A phenylalanine sits on a strand of the target, the PsbP C-terminal domain-containing protein of a Planctomycetota bacterium, in a site that mixes nonpolar strand residues with a charge-rich helix. The binder is a helical minibinder of 87 residues. All structures and binding changes here come from a prediction model's assessment of each variant, and none is measured.

Target sequence: MRKARLLFVVFTLLIGCGGSPPGVTEGLGFAIRMPPGWEIKQCNDDVVVALQPKESKDDNFRENVSVVVEDVKEGTELDEYVKRRVRDMKRLSEEFYLWGNSRATLDGMPARRLVYSITFAGIRCKCLAFIALRGSHGYVLTCAAQPHRFDQLFPMFKKCVESFRFK

Starting binder: MERRDEAFERFDELARDYSPVLGSPEAARVLARVAARFYDSDDDDGDDGDVARILRRVVRELVKQNPDLSPSIIVQMLFMFLRALSQ

Modelled complex:
């Protein structure tokens, strides 16, 4: 029976390929498990986006989970950083509603949990976001869906957030 | 002149680096230019209403031509560009 050789070859190839552990997406100073089957786009190691597979050609929004890492002046307070990002989202959007803004943790580090709606280019989405500072970097994890799909996807978004790890 | 050359190289780097998420280097360059004007024209010298209106129109056309370019991603990329250009 050749099953043992096939398993060995498959196991060796998986171990020998290098890169991220199966099912984990890595970036600058973080790792996250994106929703299964979503399309991963990555620019350098400071931007990672997972996009829901397109179901219809008429759909002009793909639900997504993103992590963005940016340089932040060392010594910046978390509340100051969050306030500035909310201000700028309001300035850049057609509509903005902040439904929630609370203290939270992201992999045990202090974070702010935001729930907001934003309209841009005539397209409205609802977002669950976690913002944290670590060293000279700001981390923004954002889960976005069309408003009528947000509650349905919330358990999946919560699992993505809970899988986030600083490295 | 050296300063200008550094800024141009940084802008070109941003366009190249973020084009997979934005769908094109042109989209990245447009967002960077608008973000830079928005940042530089903050309250004292500019009409922020006009810049924001231009940005929203440009983004509408980009989203129309790039179905994967969503509002949440546009906002995150603008923050990246704003920070890069404010250094």
């Amino acid at each position: 029976m050749r099953k043992a050789r096939l398993l060995f070859v498959v196991f060796t190839l998986l171990i020998g390929c290098g890169g991220s552990p199966p099912g984990v997406t890595e970036g600058l100073g973080f790792a996250i498990r994106m929703p299964p089957g979503w399309e991963i786009k990555q620019c350098n190691d400071d931007v990672v986006v997972a996009l829901q597979p397109k179901e219809s050609k008429d759909d002009n929004f793909r639900e997504n989970v993103s992590v963005v890492v940016e340089d932040v002046k060392e010594g910046t307070e978390l509340d100051e950083y969050v306030k500035r990002r909310v201000r700028d989202m309001k300035r850049l959007s057609e509509e903005f509603y902040l439904w929630g803004n609370s203290r939270a943790t992201l992999d045990g580090m202090p974070a702010r949990r935001l729930v907001y709606s934003i309209t841009f280019a005539g397209i409205r989405c609802k977002c669950l976001a976690f913002i944290a500072l670590r060293g000279s970097h700001g981390y923004v994890l954002t889960c976005a869906a069309q408003p009528h799909r947000f509650d349905q996807l919330f358990p999946m978004f919560k699992k993505c957030v809970e899988s986030f790890r600083f490295k | 002149m050296e300063r200008r050359d550094e800024a141009f190289e940084r802008f070109d780097e941003l366009a190249r680096d973020y084009s997979p998420v934005l769908g094109s280097p042109e989209a990245a360059r447009v967002l960077a230019r608008v973000a830079a004007r928005f940042y530089d024209s903050d309250d004292d010298d500019g009409d922020d209403g006009d810049v924001a209106r231009i940005l929203r129109r440009v983004v509408r056309e980009l989203v129309k031509q790039n179905p994967d370019l969503s509002p949440s991603i546009i906002v995150q990329m603008l923050f990246m560009f704003l920070r890069a250009l404010s250094q």

That phenylalanine is target Phe120, and helix 3 of the binder initially rests against it. Helix 4 runs across the target's strands and helix, while helix 1 meets target Cys43. Every substitution is made in the binder, on the running best, which begins as the starting design.

## Variant 1

In the computational screen, Pro20→Thr is predicted to weaken binding. Binder Pro20, in helix 1, packs against target Cys43, whereas the threonine variant cannot be placed with confidence. Proline offers a nonpolar ring and a constrained backbone, and either may matter here.

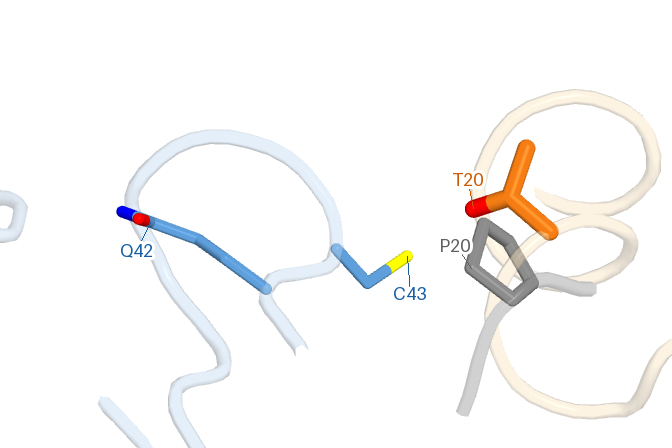
Pro20→Thr beside target Gln42 and Cys43, with the old side chain gray, the new one orange and target residues blue. Dashes in these pictures mark polar contacts in a single prediction; a bond that most other predictions lack is treated as absent in the text.

## Variant 2

The binder is altered by Arg83→Lys, and its predicted grip loosens. Arg83, in helix 4, lies against target Glu70 and forms a salt bridge with it. Lysine keeps the charge but yields no reliable pose, so positive charge alone apparently cannot reproduce arginine's fit.

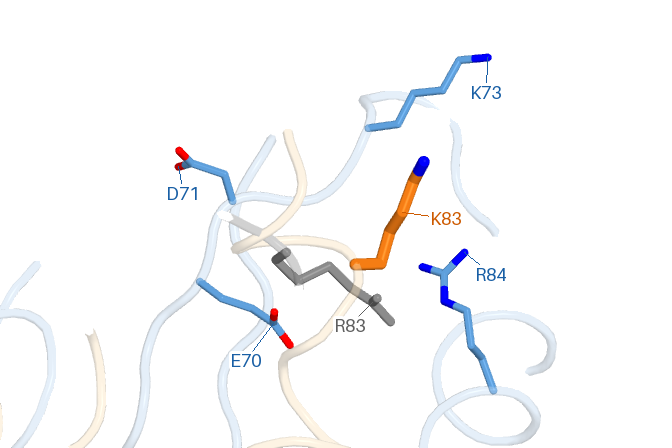
Arg83→Lys overlaid on the earlier pose, near target Glu70, Asp71 and Arg84.

## Variant 3

Relative to the running best, Ser72→Lys seems to disfavor the modelled complex. Binder Ser72, at the start of helix 4, hydrogen-bonds to target Asn64. The lysine variant's placement is uncertain; a long, charged side chain may be hard to accommodate where a short polar one reaches the strand.

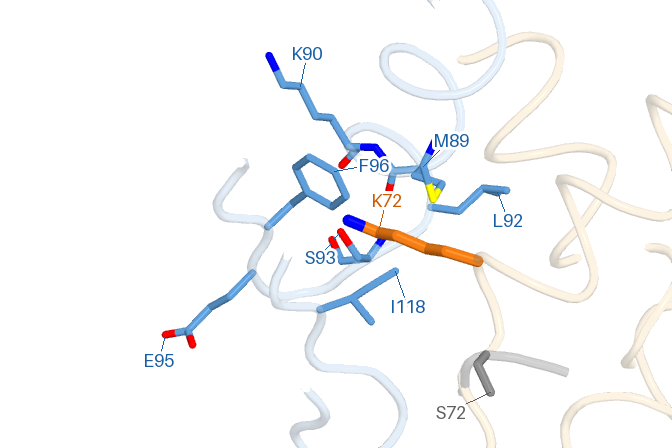
Ser72→Lys overlaid on the earlier pose, with target Met89, Leu92 and Ile118.

## Variant 4

The predicted effect of Ala52→Val/Ser70→Ala/Ile73→Tyr on binding is detrimental. In the running best, Ala52 grazes target Arg91, Ser70 hydrogen-bonds to target Asn64, and Ile73 packs against target Val49 and Asn64. No dependable pose emerges. Losing the serine hydroxyl or crowding the strands with tyrosine could be responsible, but the substitutions are not separated.

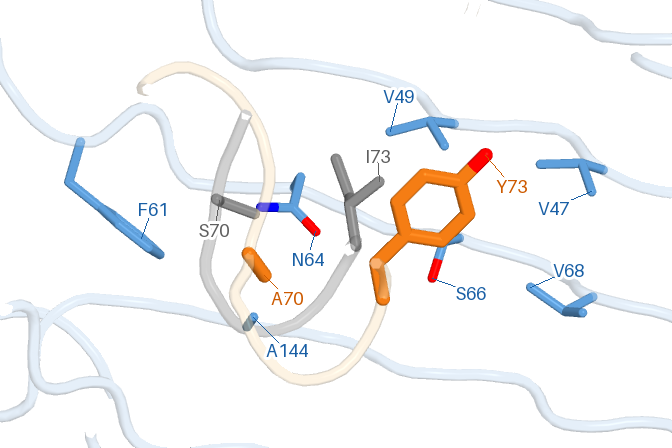
Ile73→Tyr and Ser70→Ala near target Val49, Phe61 and Asn64.

## Variant 5

As a result of Pro20→Ala/Ala52→Asp/Arg60→Phe, predicted affinity is lost. Besides removing the proline at target Cys43 and placing an acid near target Arg91, this takes away helix 3's Arg60, which pairs with target Glu94 and touches Ala121. Phenylalanine cannot make that salt bridge, though without a trustworthy pose the cause stays open.

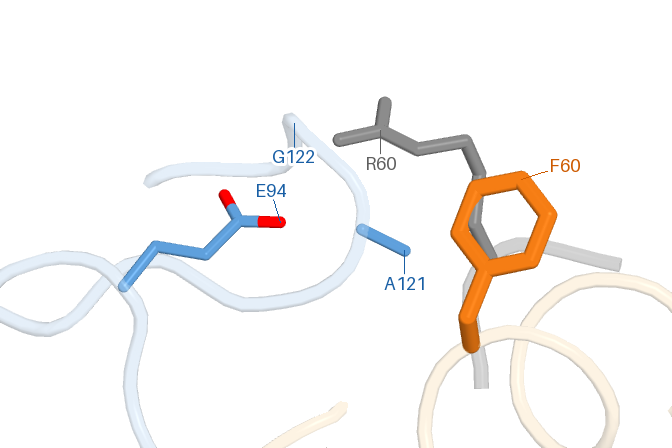
Arg60→Phe beside target Glu94, Ala121 and Gly122.

## Variant 6

The screen predicts weaker binding for Pro20→Asp/Val59→Arg/Pro67→Gln. Binder Pro20 and Val59 pack against target Cys43 and Phe120, respectively, while loop residue Pro67 has no lasting contact. The model finds no convincing arrangement, plausibly because two nonpolar contact residues become charged.

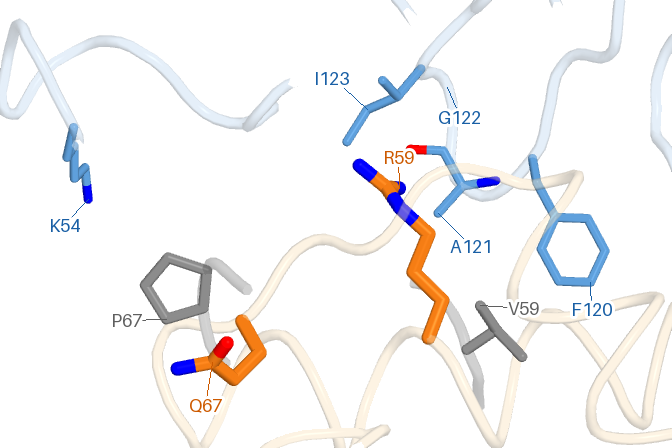
Val59→Arg and Pro67→Gln overlaid on the earlier pose, near target Lys54, Phe120 and Ala121.

## Variant 7

With Ile74→Ser, the binder's computed hold on the target slackens. Ile74 only brushes target Phe120, yet the serine variant has no well-defined pose. So light a contact hardly explains the result; isoleucine may also support helix 4 within the binder's own fold.

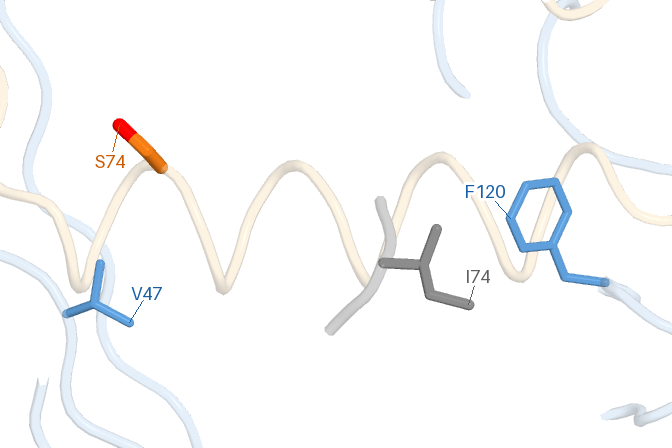
Ile74→Ser overlaid on the earlier pose, with target Val47 and Phe120.

## Variant 8

Compared with the running best, Ser86→Arg appears to favor the predicted complex. Serine, at the end of helix 4, makes no steady contact, but arginine reaches target Asp88 and forms a salt bridge. Binder Leu55 also gains packing against target Leu92. These gains evidently outweigh the nearby positive charge of target Arg84. This variant becomes the running best.

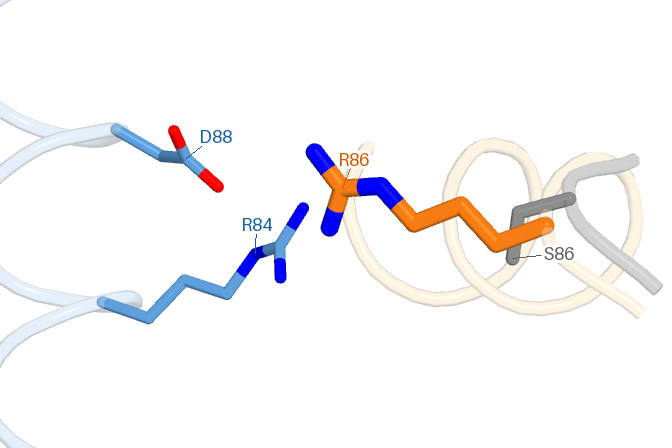
Ser86→Arg with target Arg84 and Asp88.

## Variant 9

The modelled effect of Gln76→Ala/Phe79→Tyr/Gln87→Lys is strongly detrimental. Binder Gln76 hydrogen-bonds to target Arg85, Phe79 packs against target Arg85, Asp88 and Met89, and Gln87 just reaches target Asp71. The variant has no credible pose. Removing a hydrogen bond while adding a hydroxyl to a packed ring could disturb the fit against the target helix, although neither is tested alone.

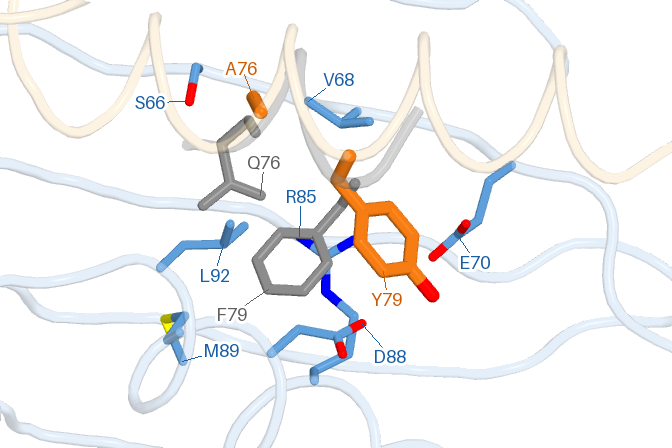
Phe79→Tyr and Gln76→Ala near target Arg85, Asp88 and Met89.

## Variant 10

Through Gln76→Glu, the binder gains predicted affinity. The hydrogen bond to target Arg85 becomes a salt bridge, and the glutamate also packs against target Val68. Nearly the same shape now carries a complementary charge, which probably explains the gain. Elsewhere, binder Asp42 picks up a salt bridge to target Arg87, while binder Arg60 loses its bridge to Glu94. Glu76 joins Arg86 in the running best.

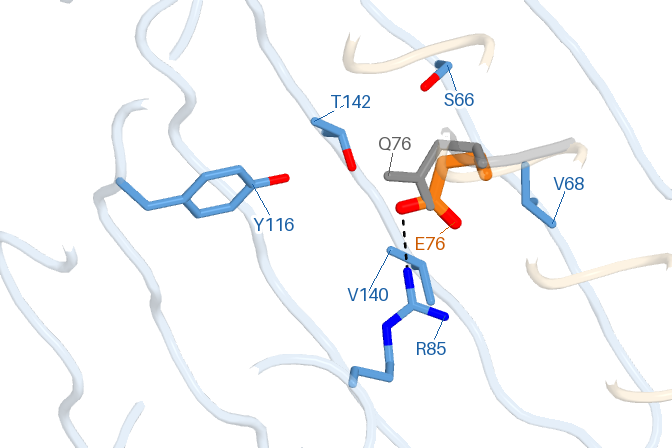
Gln76→Glu with target Ser66, Val68 and Arg85.

## Variant 11

In the screen, Val75→Tyr is predicted to weaken binding sharply. Binder Val75, in helix 4, packs against target Met89 and Phe120, and the tyrosine variant cannot be positioned reliably. With the neighboring residues and pose as they stand, the much larger ring may lack room.

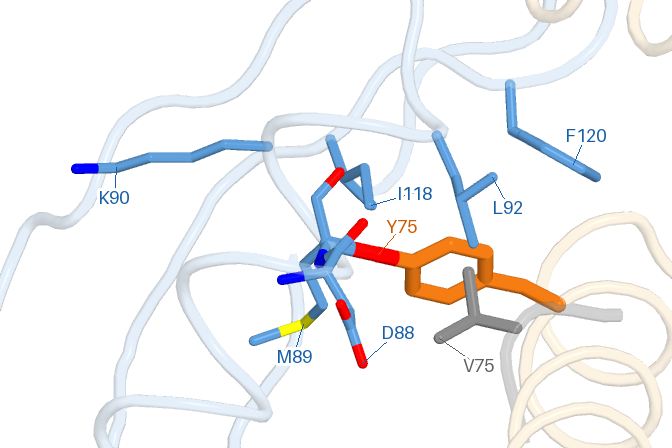
Val75→Tyr among target Met89, Leu92, Ile118 and Phe120.

## Variant 12

The binder is changed by Asp42→Trp/Asp48→Leu/Ile73→Asp, and its predicted grip is greatly loosened. Asp42 bridges to target Arg84, Arg87 and Arg91, despite lying near Asp88, and Asp48 also pairs with target Arg91. Ile73 covers target Val49 and Asn64. No clear pose remains. The variant removes acids from a basic patch and puts one against a nonpolar strand residue, and either move could be costly.

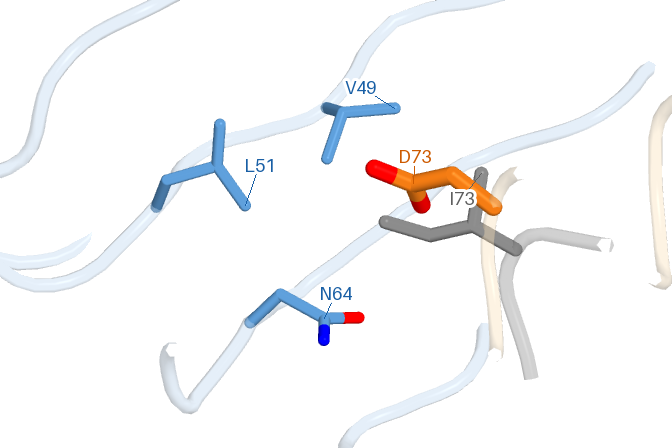
Ile73→Asp beside target Val49, Leu51 and Asn64.

## Variant 13

Against the running best, Val59→Leu/Asp68→Gln/Leu78→Pro seems to disfavor the computed complex heavily. Binder Val59 packs against target Phe120 and Ala121, Asp68 pairs with target Lys41 and Arg62, and Leu78 touches target Leu92. The variant's pose is unresolved. Proline in the middle of helix 4 is a likely suspect because it interrupts backbone hydrogen bonding, but the loop's lost charge may count too.

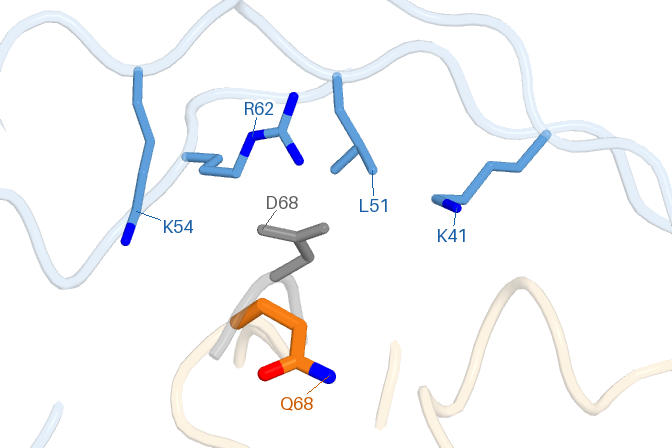
Asp68→Gln near target Lys41, Leu51, Lys54 and Arg62.

## Variant 14

The predicted effect of Leu14→Tyr/Val59→Ile/Ser72→Asn is favorable. Binder Asn72 keeps serine's hydrogen bond to target Asn64 and adds packing against Phe120, suggesting that a modest, neutral extension suits this position. Ile59 only skims target Leu92 and Phe120, a lighter contact than valine made, and position 14 has no steady contact before or after.

The pose shifts. Binder Arg56 now hydrogen-bonds to the backbone of target Arg91 and packs against Leu92, and binder Arg60 regains target Glu94. Helix 1 loses contacts with target Val47 and Val49, and binder Asp42 parts from target Arg91. All three substitutions carry forward, with the credit unassigned.

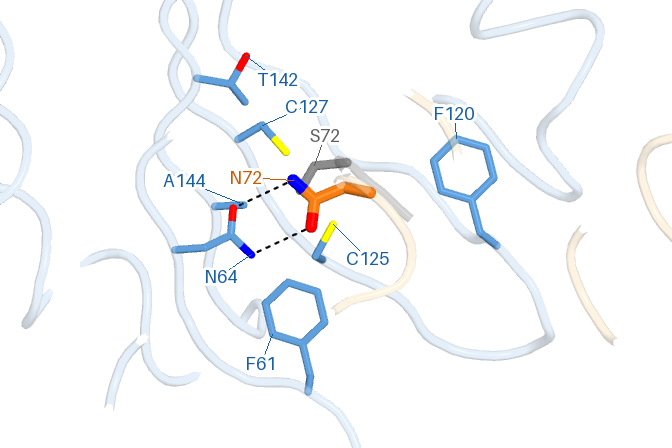
Ser72→Asn with target Asn64, Phe120 and Ala144.

## Variant 15

As a result of Asp42→Glu/Val75→Tyr/Arg83→Ala, predicted affinity rises. Binder Tyr75 packs against target Ile118 as well as Phe120, where valine now reaches only Phe120. The same substitution fared very badly in variant 11, so the shifted pose or the accompanying substitutions may be what accommodates it.

Binder Ala83 still touches target Glu70. It gives up arginine's salt bridges to Glu70 and Asp88, but also escapes the like charges of target Arg84 and Arg85. Glu42 sits near target Asp88, hardly an advantage over an aspartate with no steady contact. Helix 1 gains packing against target Val47 and Lys41, while binder residues 67 to 69 lose contacts. The three substitutions enter the running best together.

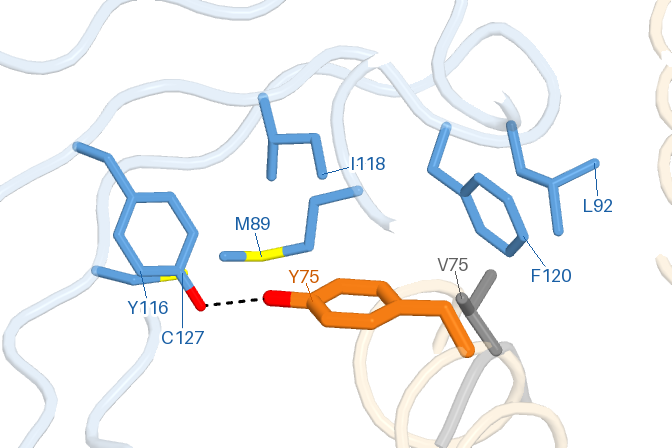
Val75→Tyr among target Met89, Tyr116, Ile118 and Phe120.

## Variant 16

The screen predicts much weaker binding for Ala7→Ile/Ser41→Ile/Gln87→Leu. Binder Ala7 has no regular contact, and Ser41 scarcely meets target Arg91. Gln87 hydrogen-bonds to the backbone of target Asp71 and packs against Asp71 and Val72. Leucine cannot supply that bond, and the isoleucines might strain the binder's fold, but there is no secure pose to distinguish these ideas.

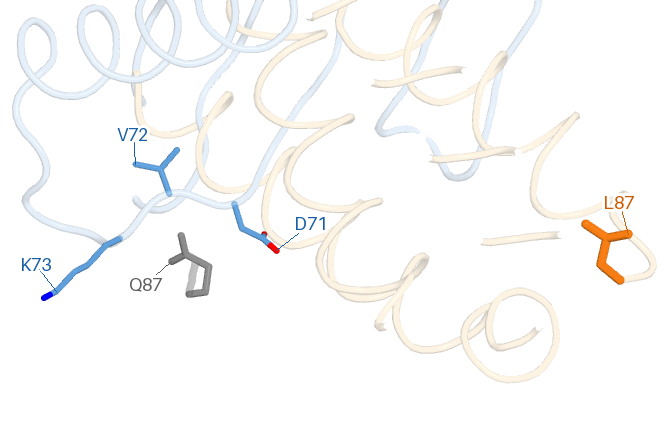
Gln87→Leu overlaid on the earlier pose, near target Asp71, Val72 and Lys73.

## Variant 17

With Ser24→Asp/Ser70→Pro/Gln87→Leu, the modelled grip loosens. Binder Pro70 packs against target Leu51, Phe61, Arg62 and Asn64, but lacks serine's hydrogen bond to the Arg62 backbone. Leu87 likewise touches target Asp71, Val72 and Lys73 while forfeiting a backbone hydrogen bond. Position 24 stays out of steady contact. Binder Val21 and Met77 both leave target Val47, and binder Arg3 approaches the like-charged target Lys73. The added nonpolar contact apparently fails to repay these losses.

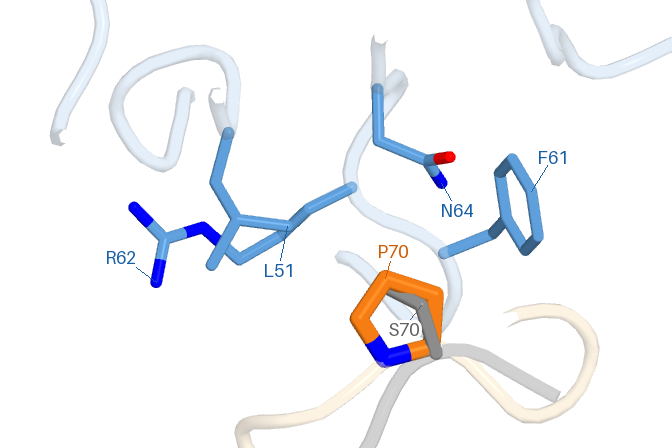
Ser70→Pro against target Leu51, Phe61, Arg62 and Asn64.

## Variant 18

Relative to the running best, Pro20→Phe/Phe38→Lys/Ala83→Arg seems to disfavor the predicted complex. Binder Phe20 loses proline's contact with target Cys43. In helix 2, Phe38 packs against target Asp88, Arg91 and Leu92, whereas lysine only grazes Arg91. Arg83 restores the salt bridge to target Glu70, along with the closeness to Arg84. The pose shifts, recovering contacts at binder residues 67 to 69 but costing Tyr18 its hold on target Asp46 and Val47. The lost packing plausibly outweighs what returns.

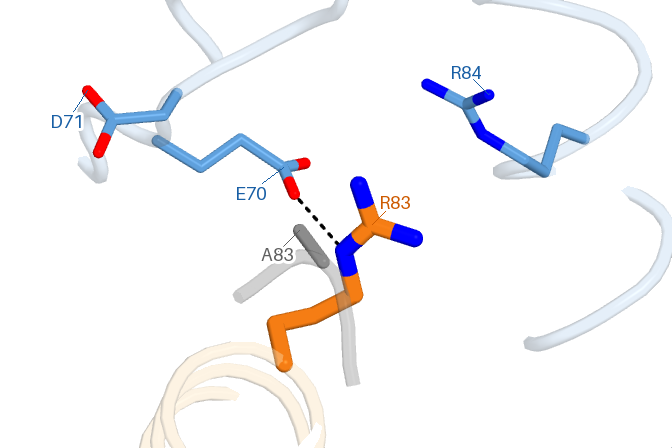
Ala83→Arg near target Glu70, Asp71 and Arg84.

## The overall best design

Variant 15 is the overall best, with a confidently modelled interface and far better predicted binding than the start. It carries Leu14→Tyr/Asp42→Glu/Val59→Ile/Ser72→Asn/Val75→Tyr/Gln76→Glu/Arg83→Ala/Ser86→Arg.

Final binder: MERRDEAFERFDEYARDYSPVLGSPEAARVLARVAARFYDSEDDDGDDGDVARILRRVIRELVKQNPDLSPNIIYEMLFMFLAALRQ

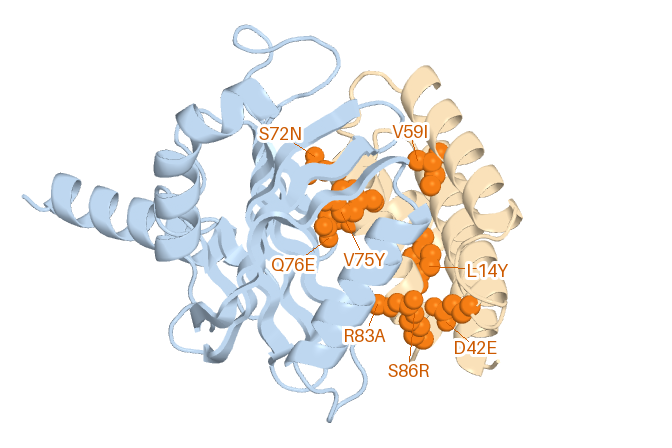
The whole final complex, with the target pale blue, the binder pale orange and side chains that differ from the start as orange spheres.

## What this target wants

The predictions favor an interface carried by helix 4, with nonpolar packing framed by well-placed polar groups. Binder Ile59, Pro71, Ile74 and Tyr75 gather around target Phe120, although tyrosine at 75 is favored only with the later set of substitutions. Binder Ile73, Met77 and Met80 cover the strand valines, while Phe38, Leu55, Leu78 and Phe79 meet target Leu92. In helix 1, Tyr18, Pro20 and Val21 pack against target Cys43.

The clearest predicted gains, each tested alone, are glutamate at binder position 76 facing target Arg85 and arginine at 86 facing target Asp88. Evidence from combined substitutions also favors neutral hydrogen-bonding side chains: Ser70, Asn72 and Gln87, directed at the target's Arg62 backbone, Asn64 and Asp71 backbone. Position 83 can do without its salt bridges in the final setting.

The predictions disfavor replacing binder Pro20, lysine at 72 or 83, and serine at 74. More tentatively, they argue against charges at the packed positions 38, 59 and 73, proline in the middle of helix 4, and trading hydrogen bonds to the target's backbone for extra nonpolar contact.